# Editing a nanobody against a Weissella phage protein

The target was a phage protein from Weissella, possibly a single domain of it.

Target sequence: MKAIKKPIPVDVWQAVAEKQFNGKTFIVIDGADPDEVKKLVAEGYKSIGNQKDLHFEVETLEGTMRGEIDDYLVRGVQGELYVIKKYIFEQTYDVIG

Starting nanobody, numbered sequentially along its chain: QVQLVESGGGVVQPGRSLRLSCAASGSILDRSYSGWYRQAPGKQRELVASIGSSGSRTNYADSVKGRFTISRDNSKNTMYLQMNSLKPEDTAVYYCYALVYDDSDDEYDDVDVYWGQGTQVTVSS

This is the structural model for those sequences.
């Protein structure tokens, strides 16, 4: 049996490096609504590292997912958070809004 | 207690300019990802522009690109939105915001969110 996924829109955000005035660098959720950022952090998003091995992590029911600079954070159709590599996102998604 | 206060709104004719200011009561903008949202009556609020804590990263809604410029003066703890070539569809209440990161560790797993009370911009003939 073969299937194709229904094209259901999901919320996505690019995680980008942000250098702060104090010299620390964090991975921030680019362009997200501030209340959504606070919600994503409460749901398990965190930026890890500073100048060495800078990355982000998302806590999921199946464990912690690691994301790299410029990868995408996605809220799926069931509300689940996960990470998509930048190059995979660019090959498989259309940005519609 | 941090507060954000918008100013610079008003009533203007199409094609004119306004400059909005967002003054923070604490020295937080050099540690914040901040920007502007707007909300027209009966619509959801929408991002207008955002700026990173260093000022090197900016984002704009497609509807305002080329017309609006976000900037920041950390010495005055104030963020600005220069709005040129205003159109009637720019009519809204404009809110500034700041996301302040906890930087006590080499990670953040909490953020504080501050919103201003809003300033009305009305573009009409």
């Amino acid at each position: 049996m073969k299937a194709i996924k229904k094209p259901i829109p999901v919320d996505v955000w690019q995680a980008v490096a942000e250098k702060q005035f104090n010299g620390k660098t964090f991975i921030v959720i680019d362009g997200a609504d501030p209340d959504e950022v606070k919600k994503l952090v409460a749901e398990g998003y965190k930026s890890i590292g500073n100048q060495k091995d800078l990355h982000f992590e998302v806590e999921t029911l199946e464990g912690t997912m690691r994301g790299e600079i410029d990868d995408y954070l996605v809220r799926g159709v069931q509300g689940e958070l996960y990470v998509i590599k930048k190059y995979i996102f660019e090959q498989t998604y259309d940005v519609i809004g | 207690q941090v507060q954000l206060v918008e100013s610079g709104g008003g009533v203007v004719q199409p094609g004119r300019s306004l400059r909005l200011s967002c003054a923070a009561s604490g020295s937080i903008l050099d540690r914040s990802y901040s920007g502007w949202y707007r909300q027209a009556p009966g619509k959801q609020r929408e991002l207008v522009a955002s700026i990173g804590s260093s000022g090197s990263r900016t984002n704009y809604a497609d509807s305002v690109k080329g017309r609006f410029t976000i900037s920041r003066d950390n010495s005055k703890n104030t963020m600005y939105l220069q709005m040129n070539s205003l159109k009637p569809e720019d009519t809204a209440v404009y809110y500034c915001y700041a996301l302040v990161y906890d930087d006590s560790d080499d990670e953040y797993d909490d953020v504080d969110v501050y919103w201003g009370q809003g300033t009305q911009v009305t573009v009409s003939s």

All structures and outcomes here are model predictions, and none was tested in the lab.

## Step 1

The binder's CDR3 took three edits: L to Y at position 99, E to F at 107 and V to D at 113. L99 had rested against target P34 and V37, and V113 against P34 and K38, while E107 only skimmed the target.

This variant was predicted to bind far less tightly than the parent sequence, the best design so far, and was dropped. It could not be placed reliably on the target. A bulky ring and a new charge may have been poor partners for the nonpolar helix surface around P34.

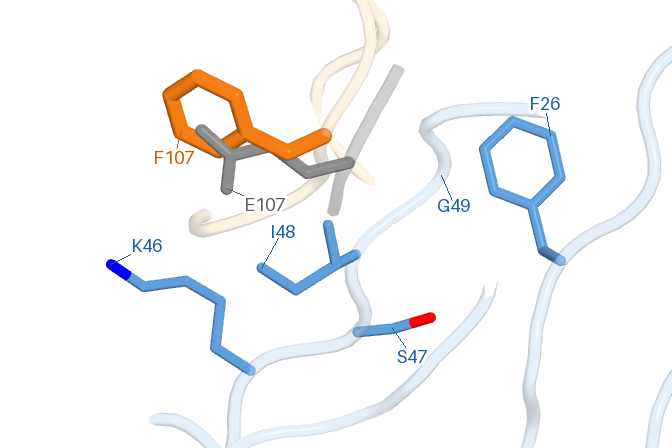
E to F at 107 near target F26 and K46 to G49, with the old side chain gray, the new one orange and the target blue. Only one of the repeated predictions is pictured each time, with dashes for its possible hydrogen bonds; the description keeps to bonds found in a majority of the models.

## Step 2

The edits were S to T at position 53 in CDR2 and D to N at 102. S53 had hydrogen-bonded to target E18, and D102 had grazed F26.

For this binder, the pair helped predicted binding, and both edits entered the parent sequence. T53 kept the E18 bonds, added one to the target's K19 backbone and leaned on E18 and F26. N102 had no lasting partner. Threonine's extra methyl plausibly improved the fit, though neither edit was tried alone.

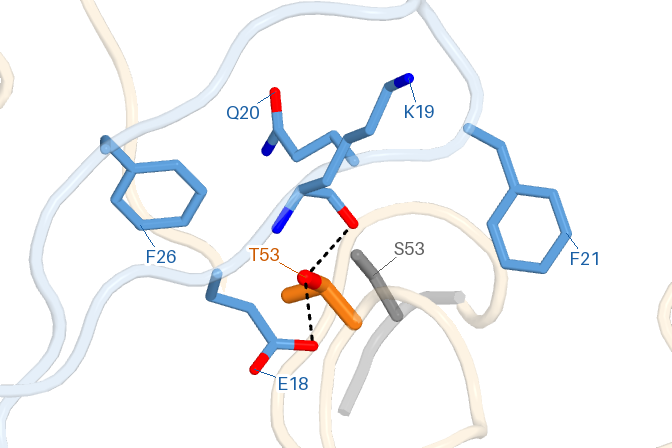
S to T at 53 beside target E18 to F21 and F26.

## Step 3

Next came T to G at position 53, N to D at 102 and D to F at 106. T53 had engaged target E18, K19 and F26, and N102 nothing steadily. D106 had a salt bridge to K24 and a backbone bond to G49.

The variant's modelled binding fell far short of the parent sequence's. G53 hardly reached the target, and F106 bonded through its backbone to G49 and N50 but lost the salt bridge. Stripping the side chain from 53 was a likely contributor.

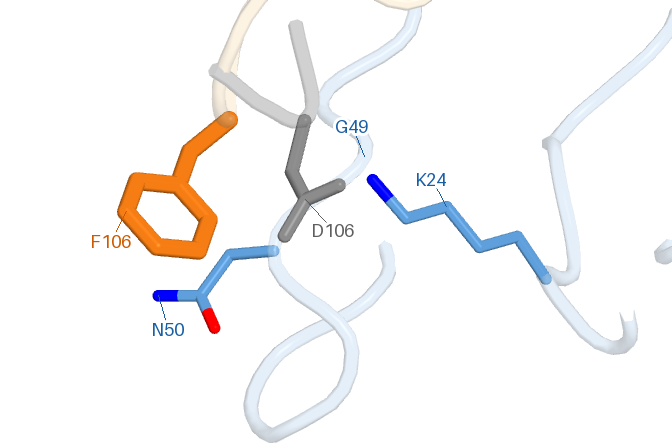
D to F at 106 near target K24, G49 and N50.

## Step 4

This step made G to S at position 52, T to N at 53 and D to W at 109. G52 had brushed target E18, T53 had bonded to E18 and K19, and D109 had lain against K46.

The predicted result was a decline in binding. S52 gained a hydrogen bond to E18 while N53 gave up those of threonine, and W109 spread over target F26, S47 and G49. Binder R45 and D106 each lost a salt bridge, so the new contacts may have come at the expense of established ones.

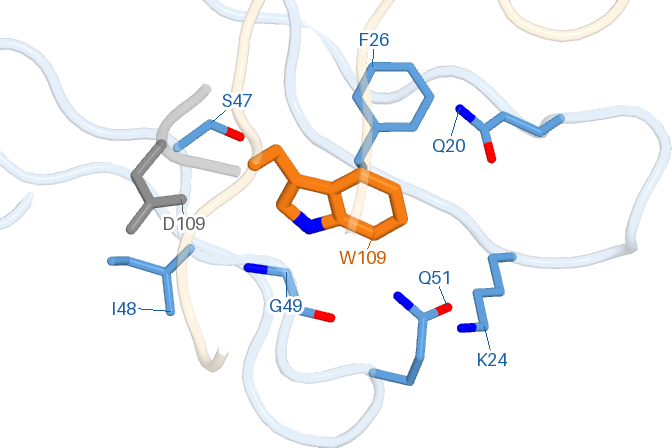
D to W at 109 near target F26 and S47 to G49, with the old binder overlaid on the new pose.

## Step 5

The edits were Y to F at position 97, Y to H at 101 and D to L at 109. Y97 had touched target P34, and D109 had touched K46. Y101 had covered F26, V28 and V37 and hydrogen-bonded to the I29 backbone.

With these introduced, the model gave much looser binding and no dependable pose. Histidine, shorter and more polar than tyrosine, may have been unable to cover the nonpolar patch and reach I29.

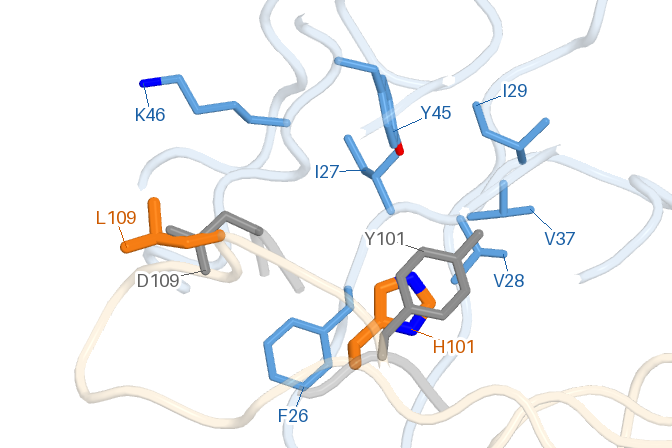
Y to H at 101 and D to L at 109 near target F26 to I29, V37 and K46.

## Step 6

Three conservative edits followed: T to S at position 53, Y to F at 101 and V to L at 111. T53 had held target E18, K19 and F26, Y101 had bridged the nonpolar patch and I29, and V111 had sat against K38 and V41.

The variant was expected to bind far more weakly than the parent sequence, and its position on the target was uncertain. Phenylalanine lacks the hydroxyl that probably bonded to I29, although the other edits could also have mattered.

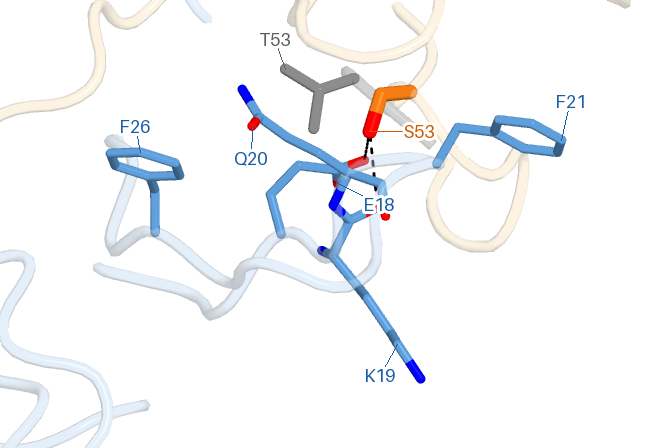
T to S at 53 beside target E18 to F21 and F26.

## Step 7

The binder received D to S at position 30 in CDR1, E to Y at 107 and Y to L at 108. Its D30 had grazed target F21, E107 had touched I48, and Y108 had lain on F26 and S47, pairing backbones with S47.

Together these greatly hindered predicted binding. S30 and Y107 touched what their predecessors had. L108 kept the backbone bond but no longer met F26, suggesting that the aromatic ring was useful there.

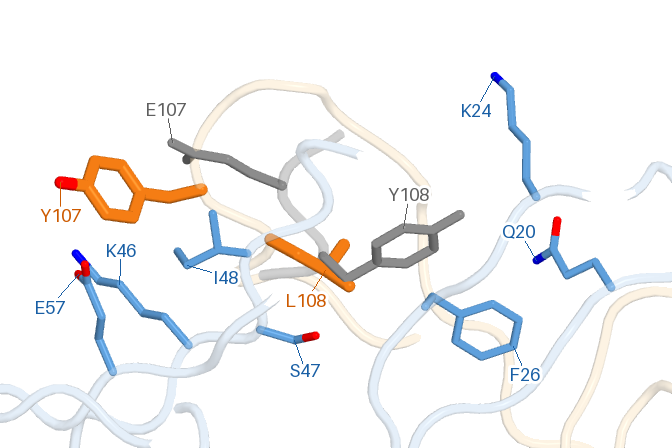
Y to L at 108 and E to Y at 107 near target F26 and K46 to I48.

## Step 8

The edits were D to E at position 30, S to A at 54 and L to F at 99. Binder D30 had skimmed target F21, S54 had hydrogen-bonded to E18 and K19, and L99 had nestled against P34 and V37.

Computed binding badly underperformed the parent sequence, and no trustworthy complex emerged. Alanine removed a hydroxyl beside E18, and a ring at 99 may again have crowded the target helix.

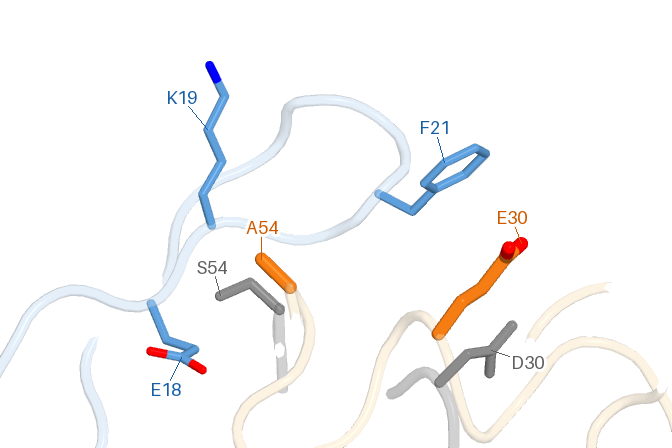
S to A at 54 and D to E at 30 near target E18, K19 and F21.

## Step 9

Two edits were made in CDR3: N to D at position 102 and S to D at 104. Neither old residue had a steady partner on the target.

The outcome was a drop in predicted binding. The aspartates found no partners either, so direct contacts did not explain it. Extra charge may have shifted an already acidic loop.

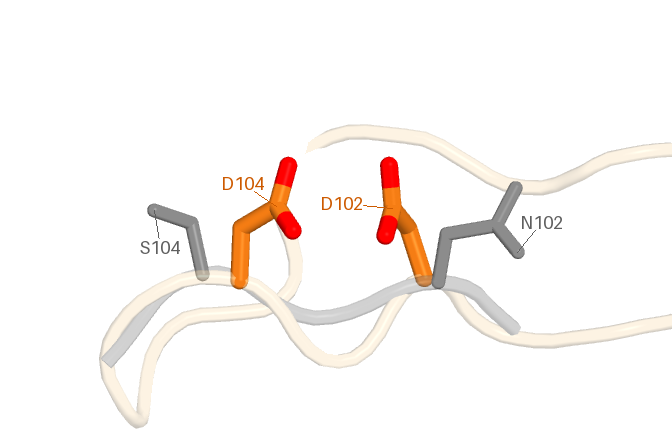
N to D at 102 and S to D at 104, with no target residue near enough to draw.

## Step 10

This step brought S to D at position 56, D to E at 103 and D to G at 106. S56 and D103 had made no lasting contact, whereas D106 had paired with target K24 and G49.

Introducing them gave tighter modelled binding, and all three were carried forward. E103 took over the salt bridge to K24, G106 only brushed the target, and D56 stayed free. Glutamate's longer reach may have preserved the charge pair while glycine let the loop relax.

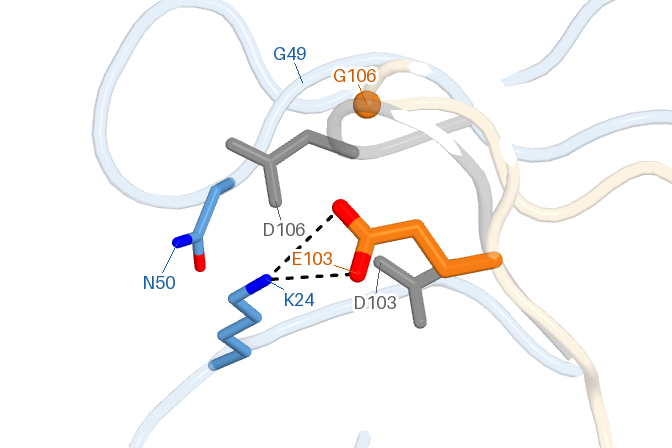
D to G at 106 and D to E at 103 near target K24, G49 and N50.

## Step 11

The edits were V to I at position 100, S to Y at 104 and E to V at 107. Only E107 had engaged the target, touching I48 and forming a salt bridge with K46.

This variant was predicted to bind more tightly and became the parent sequence. V107 lay against K46 and I48 without the salt bridge, binder G106 and Y108 gained contacts with target G49, and I100 and Y104 remained unengaged. Valine favors extended backbones and may have steadied this stretch along the target strand.

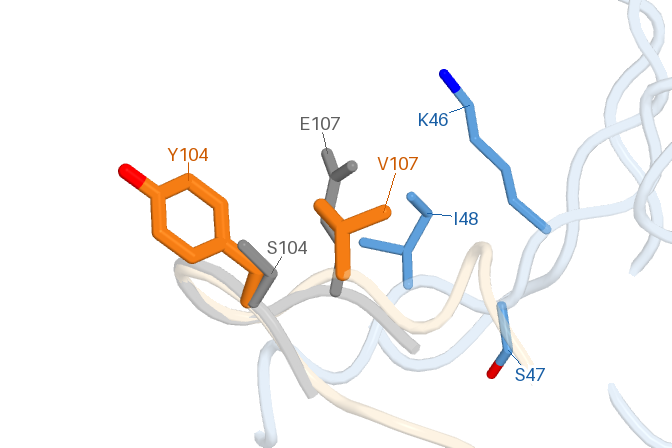
E to V at 107 and S to Y at 104 near target K46 to I48.

## Step 12

Next were S to G at position 54, N to D at 102 and D to A at 109. S54 had paired backbones with target K19, N102 had no partner, and D109 had just reached V41 and K46.

The trio sharply hindered computed binding, leaving the pose unresolved. Glycine might have loosened CDR2 beside K19, but the cause stayed unclear.

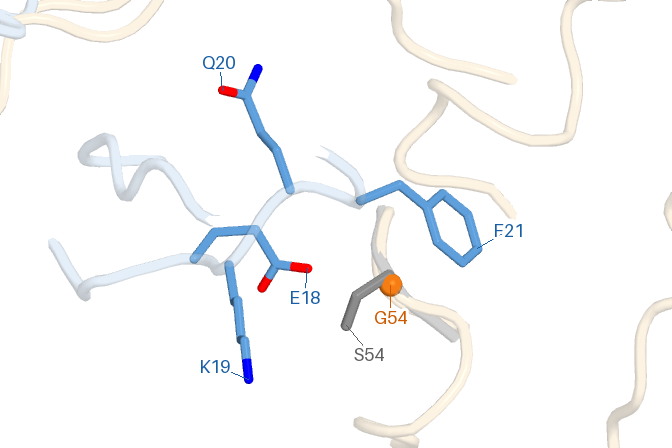
S to G at 54 near target E18 to F21, with the variant overlaid on the earlier pose.

## Step 13

CDR2 took T to N at position 53, S to E at 54 and R to I at 57. T53 had held target E18 and Q20, S54 had bonded to K19, and R57 had formed a salt bridge with E18.

Predicted binding trailed the parent sequence by a wide margin. N53 and E54 reached only Q20, and I57 lost touch. Swapping a positive charge for a nearby negative one probably suited the acidic E18 poorly.

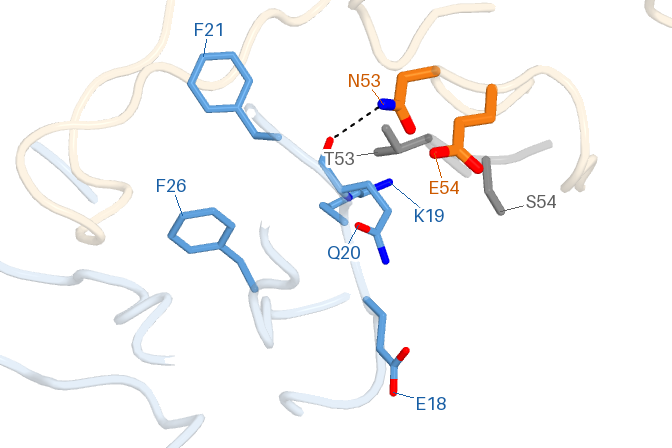
T to N at 53 and S to E at 54 beside target E18 to F21.

## Step 14

The edits were L to M at position 99 and Y to G at 108. L99 had touched target P34 and V37, and Y108 had covered F26, S47 and G49.

The modelled outcome was a steep decline in binding. M99 kept leucine's partners, while G108 retained only backbone bonds to S47. As in step 7, losing the ring against F26 seemed the likelier cost.

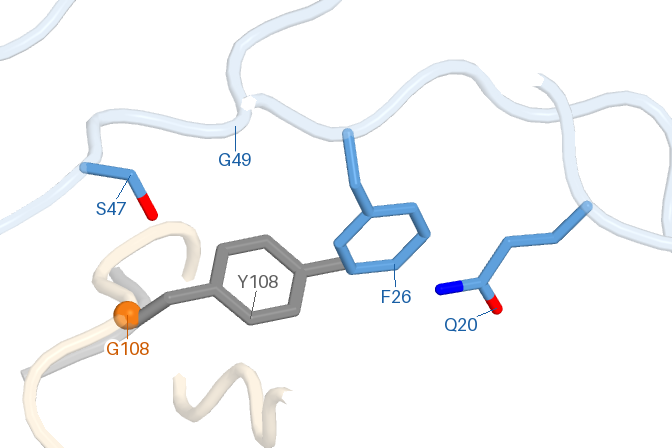
Y to G at 108 near target Q20, F26, S47 and G49.

## Step 15

Two serines went in: T to S at position 53 and V to S at 113. T53 had contacted target E18 and Q20, and V113 had rested on P34 and K38.

With both present, predicted binding was much looser. S53 added hydrogen bonds to E18 and K19 but lost threonine's snug contacts, and S113 no longer reached K38. Nonpolar bulk apparently counted for more than the extra bonds.

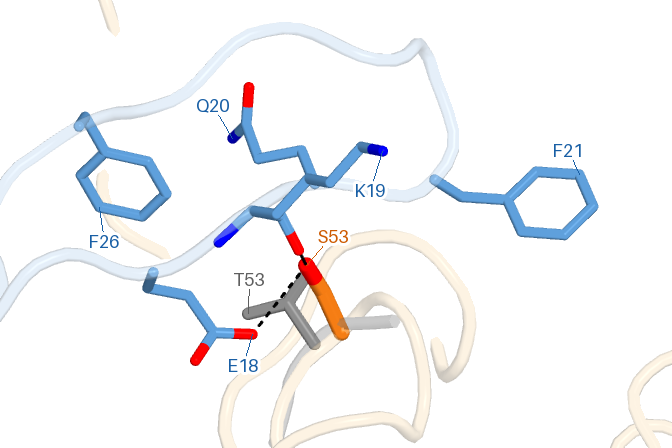
T to S at 53 near target E18 to F21 and F26.

## Step 16

All three edits added size: G to Q at position 52, D to Y at 109 and V to Y at 113. G52 had skimmed target E18, D109 had skimmed V41 and K46, and V113 had fitted against P34 and K38.

The variant was computed to bind far less tightly than the parent sequence, with no convincing pose. Crowding at any of these sites was plausible.

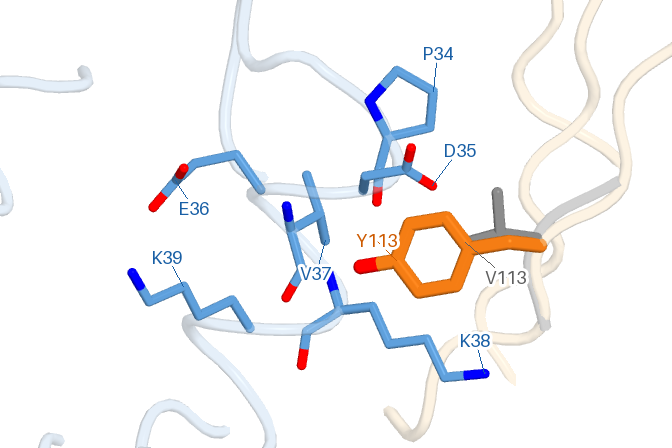
V to Y at 113 near target P34 to K39, with the variant overlaid on the earlier pose.

## Step 17

The edits were Y to V at position 97 and V to F at 107. Y97 had touched target P34, and V107 had touched K46 and I48.

For this binder, the pair greatly hindered predicted binding. Both new residues kept the same partners, but binder Y37 lost its bond to the target's D33 backbone and Y108 left G49. The harm may have been indirect, through shifted neighbors.

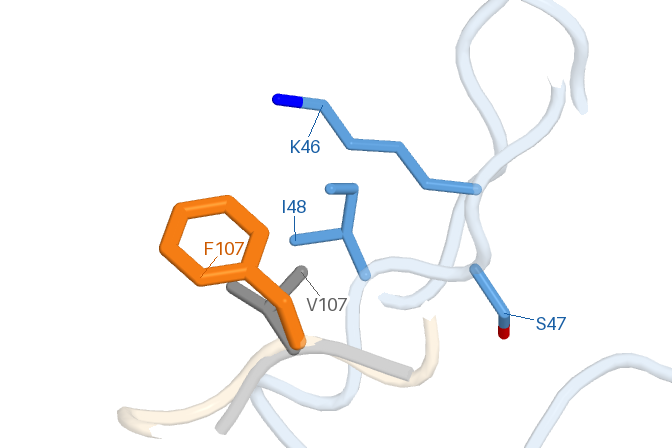
V to F at 107 beside target K46 to I48.

## Step 18

This step made G to T at position 52 and R to N at 57. G52 had grazed target E18, with which R57 had a salt bridge.

The variant's expected binding underperformed the parent sequence. Both new residues only brushed E18, and binder T53 lost its backbone bond to it. Binder D56 gained a salt bridge to target K19, which apparently did not compensate.

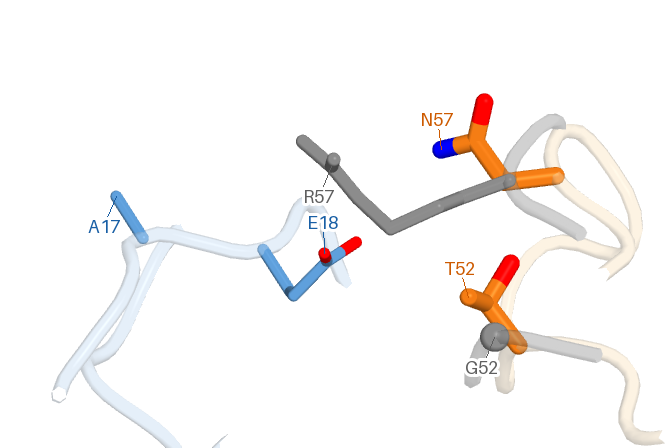
R to N at 57 and G to T at 52 near target A17 and E18.

## Step 19

The edits were Y to H at position 33 in CDR1 and T to V at 53. Y33 had hydrogen-bonded to target D30, and T53 had touched E18 and Q20, bonding to E18 through its backbone.

The predicted outcome was an improvement in binding, and both edits were kept. H33 hydrogen-bonded to E18, while V53 retained the backbone bond and settled against F26. Valine shares threonine's branched shape, suggesting that shape mattered more than the hydroxyl, though H33 may have shared the credit.

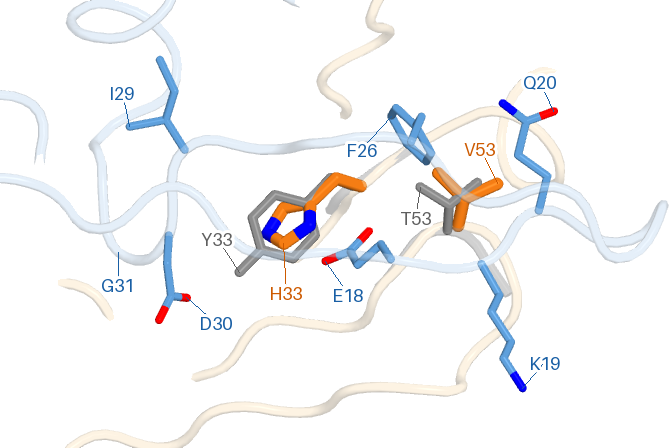
T to V at 53 and Y to H at 33 near target E18, F26 and D30.

## What this target wants

The best design combined steps 2, 10, 11 and 19. It was predicted to bind far better than the start, with a confidently modelled interface.

Final sequence: QVQLVESGGGVVQPGRSLRLSCAASGSILDRSHSGWYRQAPGKQRELVASIGVSGDRTNYADSVKGRFTISRDNSKNTMYLQMNSLKPEDTAVYYCYALIYNEYDGVYDDVDVYWGQGTQVTVSS

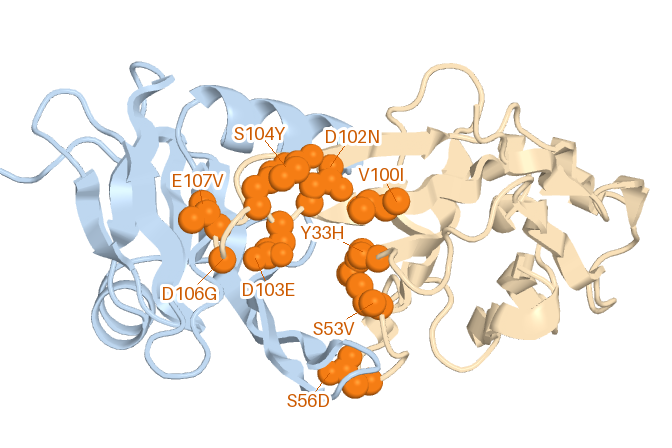
The final complex, with the target pale blue, the binder pale orange and side chains changed from the start as orange spheres.

Because edits came in groups, preferences at single positions remain inferences. Around target E18 and K19, the predictions favored a hydrogen-bonding histidine at binder position 33, glycine at 52, branched valine or threonine at 53, serine at 54 and a positive arginine at 57.

Against the target helix, they favored keeping binder Y97 and the modest aliphatic side chains of L99, V111 and V113. The unedited framework residues Y37, R45 and W115 held target D33 to D35. Target F26 was best served by tyrosines at binder 101 and 108, which also bonded to the backbones of I29 and S47, with G106 and a compact V107 running alongside the target strand.

The predictions argued against aromatic rings at binder 99 and 107, polar or bulky replacements at 113, and a return to aspartate at 102. Every variant that replaced D109 also fared worse, although its light contacts did not show why.